Fitting a nanobody to the helix and strands of a DUF1330 protein

How can a binder cover oily side chains while satisfying the charged and polar groups among them? That is the problem on this DUF1330 domain-containing protein from Pseudomonadota, where a helix and neighboring strands mix alanine, methionine and leucine with glutamine, aspartate and arginine.

Target sequence: MTAFFVSRIKVKDPAKMQDYAAATGPTIAGHKGALVLRGRAVQTLIGEDAGLHMTSVVQFPDIEALTAWFNSPEYQQHAGLRDEAGDMQFVVYQDPSA

Starting nanobody: QLQLVESGGGLVQAGGSLRLSCTASGRLLGAGWFRQGPGKEREFVASITASGSSTYYADSVKGRFTISRDNAKNTLYLQMNSLKSEDTAVYYCAKLDFFFFIDGKATPSDADVWGKGTRVTVSS

Every structure here is predicted, and every outcome is computed from it rather than measured. Numbering is sequential along each chain, with no antibody scheme.

At the start, the binder's first two loops, CDR1 and CDR2, meet the target helix around A15, Q18 and D19. Its CDR3 spans helix and strands with F98, F99, F101 and I102, and pairs aspartates with target R38 and R40. Each variant is made from the best design so far, called the parent, and compared with it.

What does S51->Y in CDR2 do? Predicted affinity decreases. The serine hydrogen-bonds to target D19, and a bulky ring may not fit in its place, but the variant cannot be positioned reliably enough to tell. The parent stays.

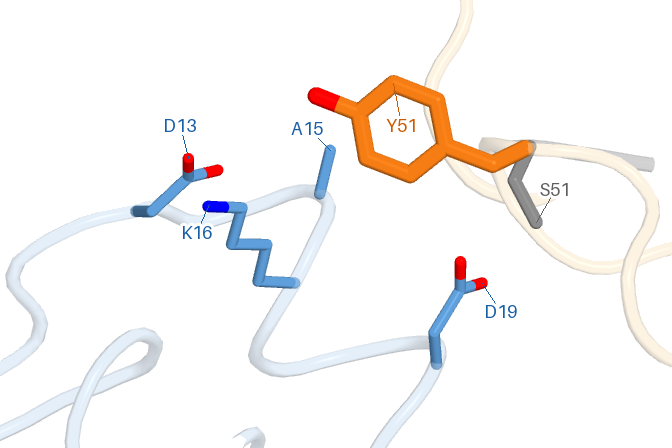
Binder S51->Y, with the old side chain gray and the new one orange, beside target A15, K16 and D19 in blue. Each close-up shows one of several predicted models, with close polar atoms joined by dashes; the text follows the consensus of the predictions, so the two can differ.

How about R27->T in CDR1? Predicted affinity is essentially unchanged, and the replacement is dropped. Arginine only grazes target A15 and threonine makes no lasting contact, so the position seems peripheral.

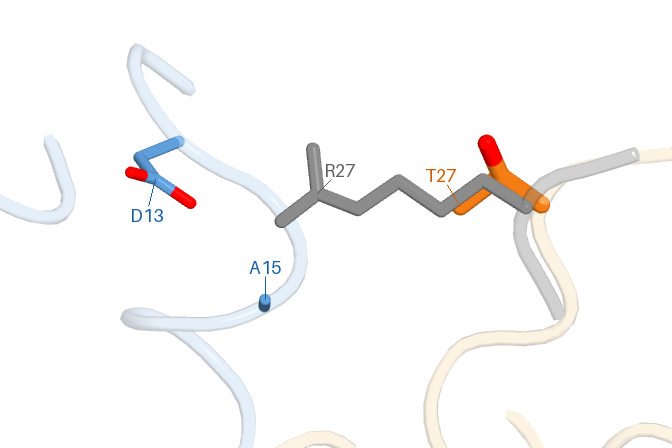
Binder R27->T near target D13 and A15.

What follows from F98->Y with D112->W in CDR3? Predicted affinity holds about level, so neither is kept. Tyrosine retains target M17 and M54 while exchanging A21 for V11 and P14. Tryptophan rests against target R40, where aspartate forms a salt bridge. Gains and losses may cancel.

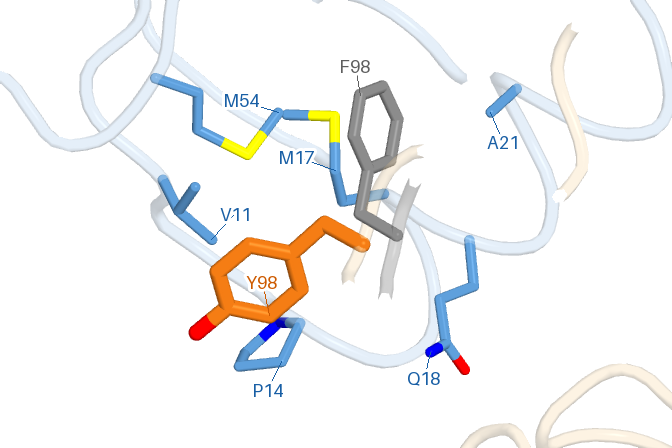
Binder F98->Y among target V11, P14, M17, A21 and M54.

And F99->W, facing the strands? Predicted affinity increases greatly, and this variant becomes the parent. Phenylalanine lies against target R38, G39, M54 and T55, with a backbone hydrogen bond to R38. Tryptophan gives up that bond but extends the packing to R40 and hydrogen-bonds to target S56 and the T55 backbone. Its larger ring system, which carries an NH donor, probably suits a patch offering both packing surface and polar partners.

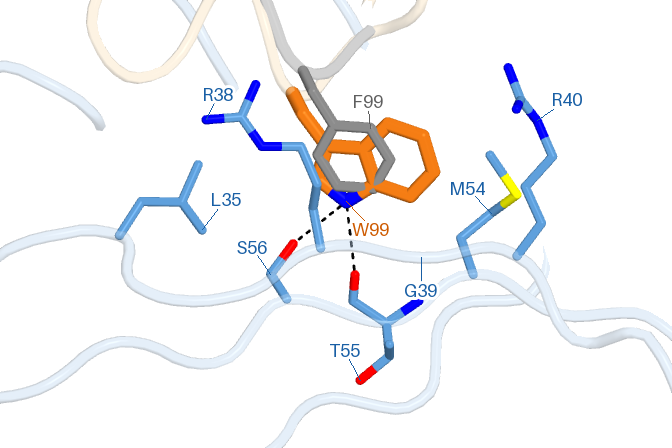
Binder F99->W with target R38, G39, R40, M54, T55 and S56.

What happens with I102->Y, further along CDR3? A decrease in predicted affinity leaves isoleucine in place. Either residue touches target A21 and L35, but in the variant binder W99 loses its hydrogen bonds to target T55 and S56, gaining a backbone bond to R38. The ring may shift the loop.

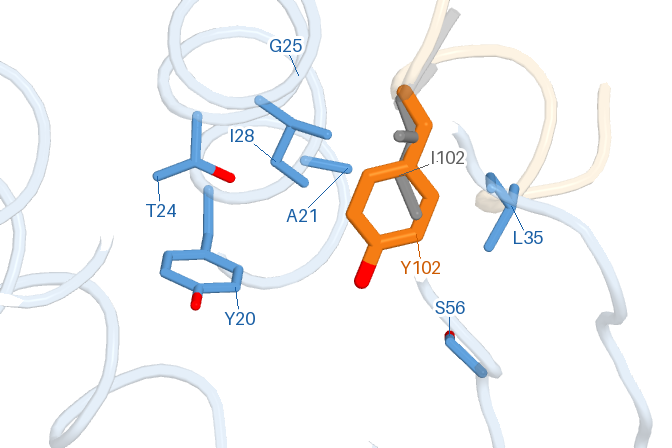
Binder I102->Y near target A21, I28, L35 and S56.

Where does W99->F with A111->V lead? Predicted affinity decreases sharply, and the pair is discarded. No dependable binding arrangement emerges. Binder A111 has no stable target contact in the parent, so losing tryptophan is the likelier cause, though valine may contribute.

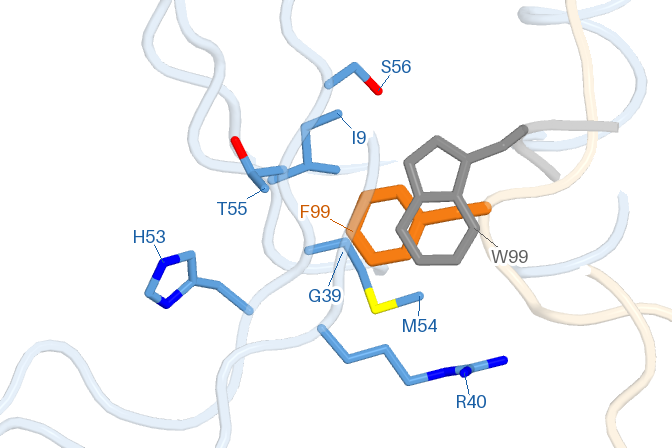
Binder W99->F, overlaid on the parent's pose, near target R40, M54, T55 and S56.

What of A50->H, S51->K and Y56->V in CDR2, together with L96->Q in CDR3? Predicted affinity decreases, and none is retained. Histidine still meets target A15 but lacks alanine's backbone hydrogen bond to Q18, while lysine merely brushes D19, serine's hydrogen-bond partner. Valine loses a faint touch on target A22, and glutamine preserves position 96's backbone bond to Q18. Poorer hydrogen bonding along the helix is a plausible cause, but no replacement is isolated.

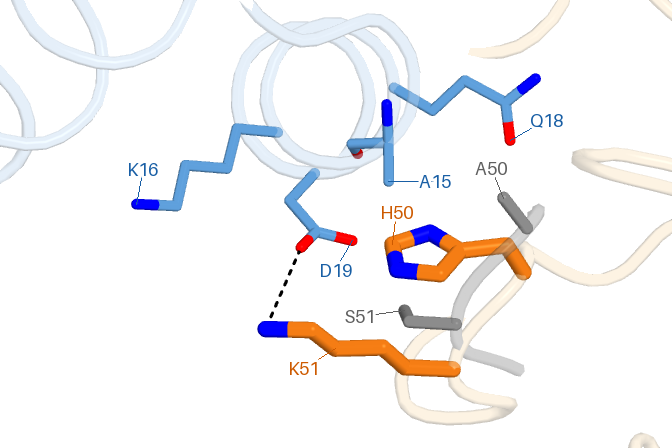
Binder A50->H and S51->K beside target A15, K16, Q18 and D19.

How does F101->T fare? It brings a large decrease in predicted affinity, so the parent stands. Phenylalanine covers Q18 and A22 on the target helix, whereas threonine sits against R38 on a strand. Binder F98 also loses target I9, M17 and Q18, suggesting that the ring at 101 helps seat its neighbors.

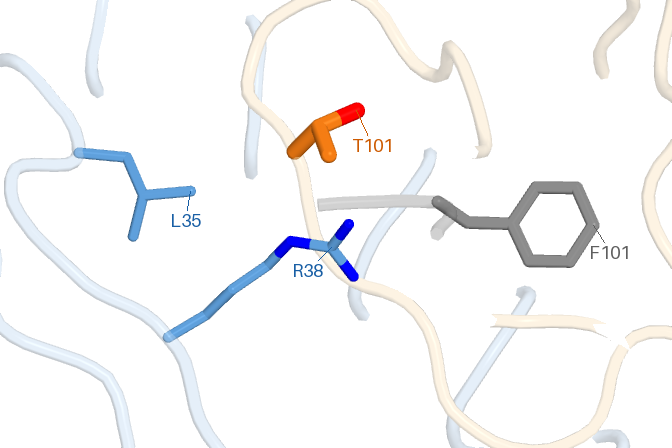
Binder F101->T near target L35 and R38, with the parent overlaid on the variant's pose.

What about F101->V? Predicted affinity decreases steeply, and phenylalanine stays. The variant has no trustworthy placement. Valine is hydrophobic but short and branched, so it probably cannot cover target Q18 and A22 as a flat ring does.

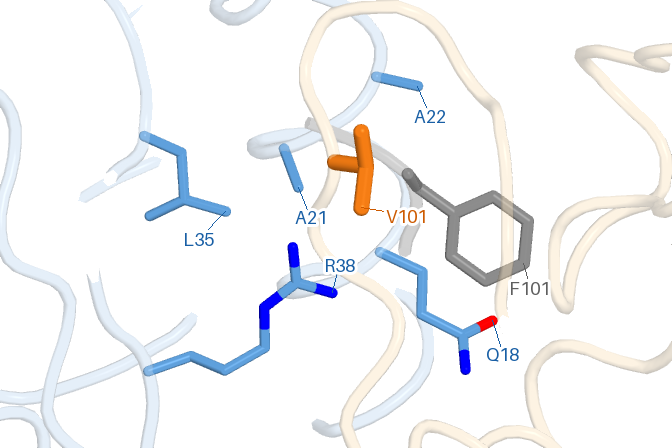
Binder F101->V, overlaid on the parent's pose, near target Q18, A21 and A22.

What comes of I102->V, which removes one carbon? Predicted affinity decreases, and valine is set aside. It touches target A21 and L35 just as isoleucine does, so the contacts alone do not explain the result.

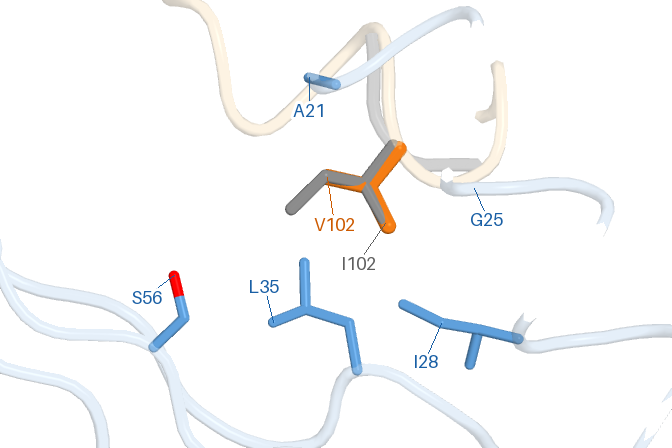
Binder I102->V with target A21, G25, I28 and L35.

What if the binder takes T55->I in CDR2 and D110->S in CDR3? Predicted affinity increases, and both pass into the parent. Binder position 55 has no persistent target contact before or after. Serine only skims target R38, giving up aspartate's salt bridge, and binder D97 loses its bridge to R40. Meanwhile binder W99 gains packing with target L35, and F101 with A21. That may outweigh these and other losses, but the contacts offer no clear explanation, and neither replacement can be credited alone.

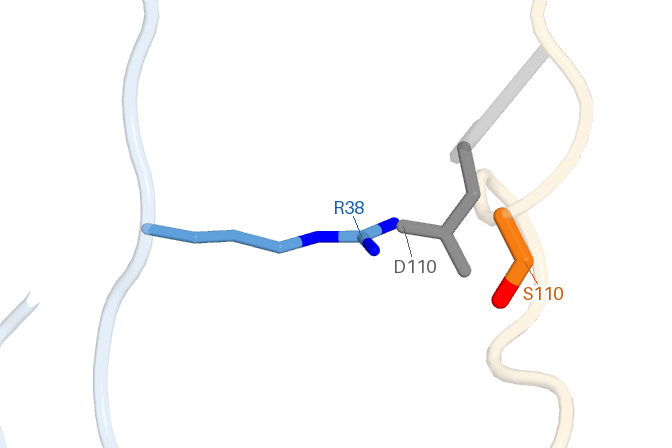
Binder D110->S beside target R38.

How do W99->L and S110->D act together? The decrease in predicted affinity is large, and both are rejected. The modelled complex is uncertain, but leucine lacks tryptophan's breadth and its donor for hydrogen bonding near target T55 and S56. Since earlier parents tolerate D110, leucine is the stronger suspect.

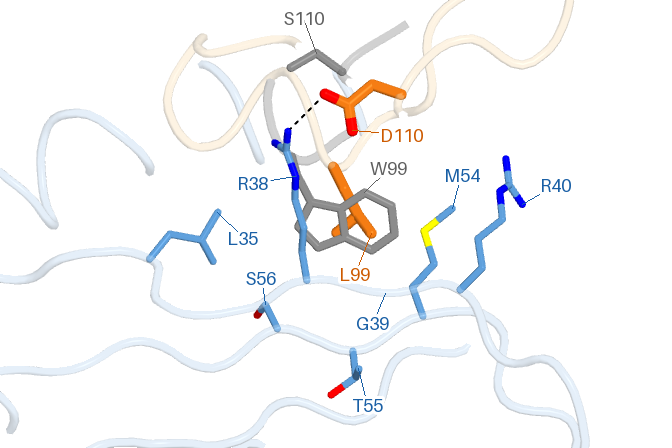
Binder W99->L and S110->D with target R38, R40, M54, T55 and S56.

What results from L29->N with F101->L? Predicted affinity decreases markedly, and neither carries forward. In the parent, L29 lies on target P14 and A15, and F101 on Q18, A21 and A22. The variant finds no convincing fit, perhaps because packing suffers at both places on the helix.

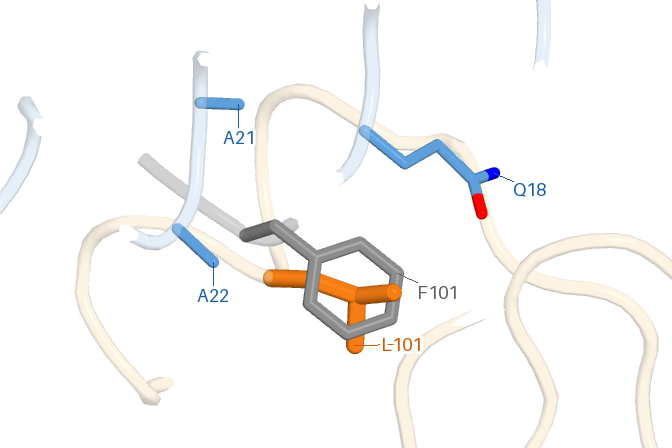
Binder F101->L, overlaid on the parent's pose, beside target Q18, A21 and A22.

And G30->T with W99->D? Predicted affinity decreases greatly, leaving the parent unchanged. The variant's contacts cannot be read reliably. Despite the target arginines nearby, aspartate is unlikely to make up for tryptophan's packing, and threonine might disturb glycine's backbone hydrogen bond to target Q18.

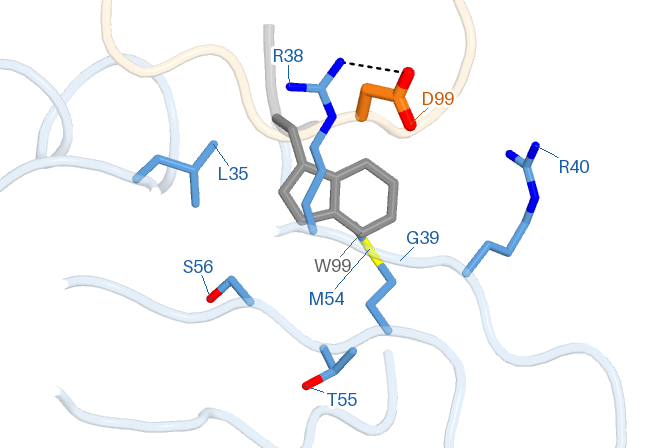
Binder W99->D among target L35, R38, R40 and M54.

What does pairing F101->L with I102->N do? Predicted affinity decreases heavily, and the pair is dropped. No reliable complex is predicted. Removing the ring from the helix while putting a polar amide by target A21 and L35 probably undermines a hydrophobic patch, though each replacement's share is unknown.

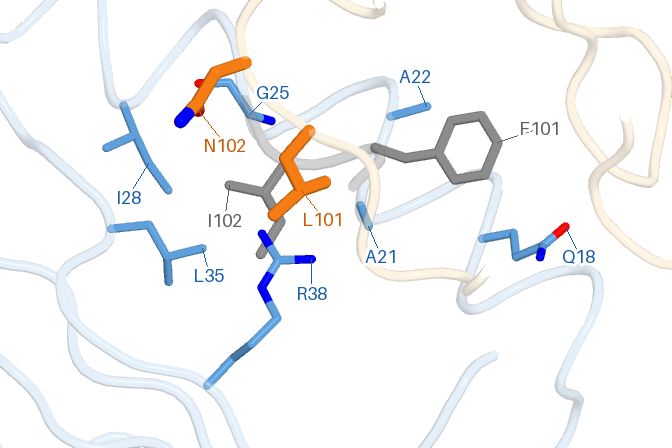
Binder F101->L and I102->N near target Q18, A21, A22 and L35.

How about A50->S, F98->P, W99->L and S110->D at once? A large decrease in predicted affinity rules out the set, and its placement is unresolved. The parent's F98 lies on target M17, A21 and M54, with W99 across the strands. Losing both rings is a likely cause, and proline may also bend the loop, but these effects cannot be separated from the other replacements.

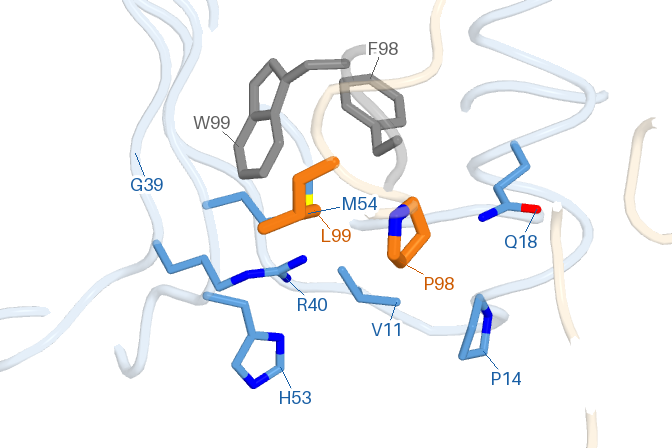
Binder W99->L and F98->P, overlaid on the parent's pose, near target P14, Q18, R40 and M54.

What happens with S51->R and S54->A in CDR2, plus T107->R and S109->G in CDR3? Predicted affinity increases, and all four are kept. Binder R51 turns serine's hydrogen bond with target D19 into a salt bridge and lies along A15 and K16. Binder R107 reaches target R38, where threonine has no regular contact. Alanine, like serine, just grazes target A22, and glycine loses a faint touch on R38. Binder T49 and A50 gain contacts with target Q18, while D112 loses its bridge to R40. A closer fit to the helix may offset placing the new arginines near positive K16 and R38, but the credit belongs to the group.

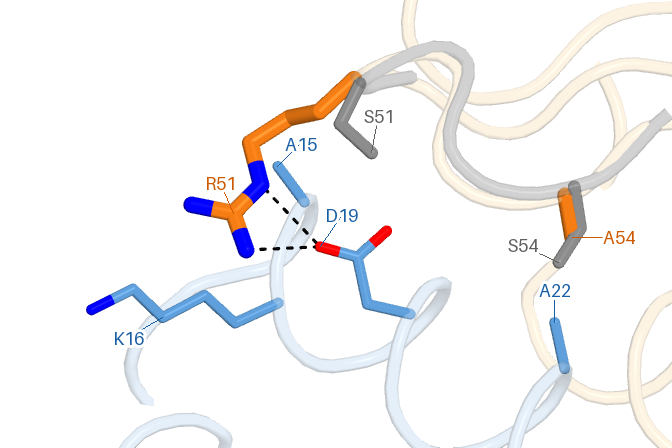
Binder S51->R and S54->A with target A15, K16, D19 and A22.

The best design overall carries S51->R, S54->A, T55->I, F99->W, T107->R, S109->G and D110->S. Its predicted affinity is far above the starting nanobody's, and its interface is modelled with confidence.

Final sequence: QLQLVESGGGLVQAGGSLRLSCTASGRLLGAGWFRQGPGKEREFVASITARGSAIYYADSVKGRFTISRDNAKNTLYLQMNSLKSEDTAVYYCAKLDFWFFIDGKARPGSADVWGKGTRVTVSS

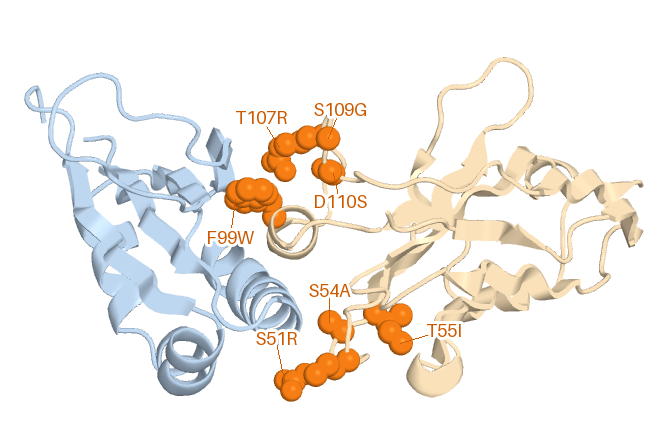
The whole final complex, with the target pale blue, the binder pale orange and side chains that differ from the start as orange spheres.

So what does this target want from a binder? The predictions favor a hydrophobic CDR3 bridging helix and strands. The clearest preference is for tryptophan at binder position 99, combining broad packing with hydrogen bonds to target T55 and S56. Beside it they favor phenylalanine at 101 against the helix, isoleucine at 102 against target A21 and L35, and an aromatic ring at 98 over M17 and M54, where tyrosine appears tolerable.

Around that core, the favored design makes backbone hydrogen bonds to target Q18 through binder G30, A50 and L96, and meets target D19 with R51 and S53, although the arginine's support comes only from a combined variant. Salt bridges to target R38 and R40 appear dispensable. The predictions argue against smaller side chains at binder positions 99 and 101, against valine or tyrosine at 102, and against tyrosine at 51.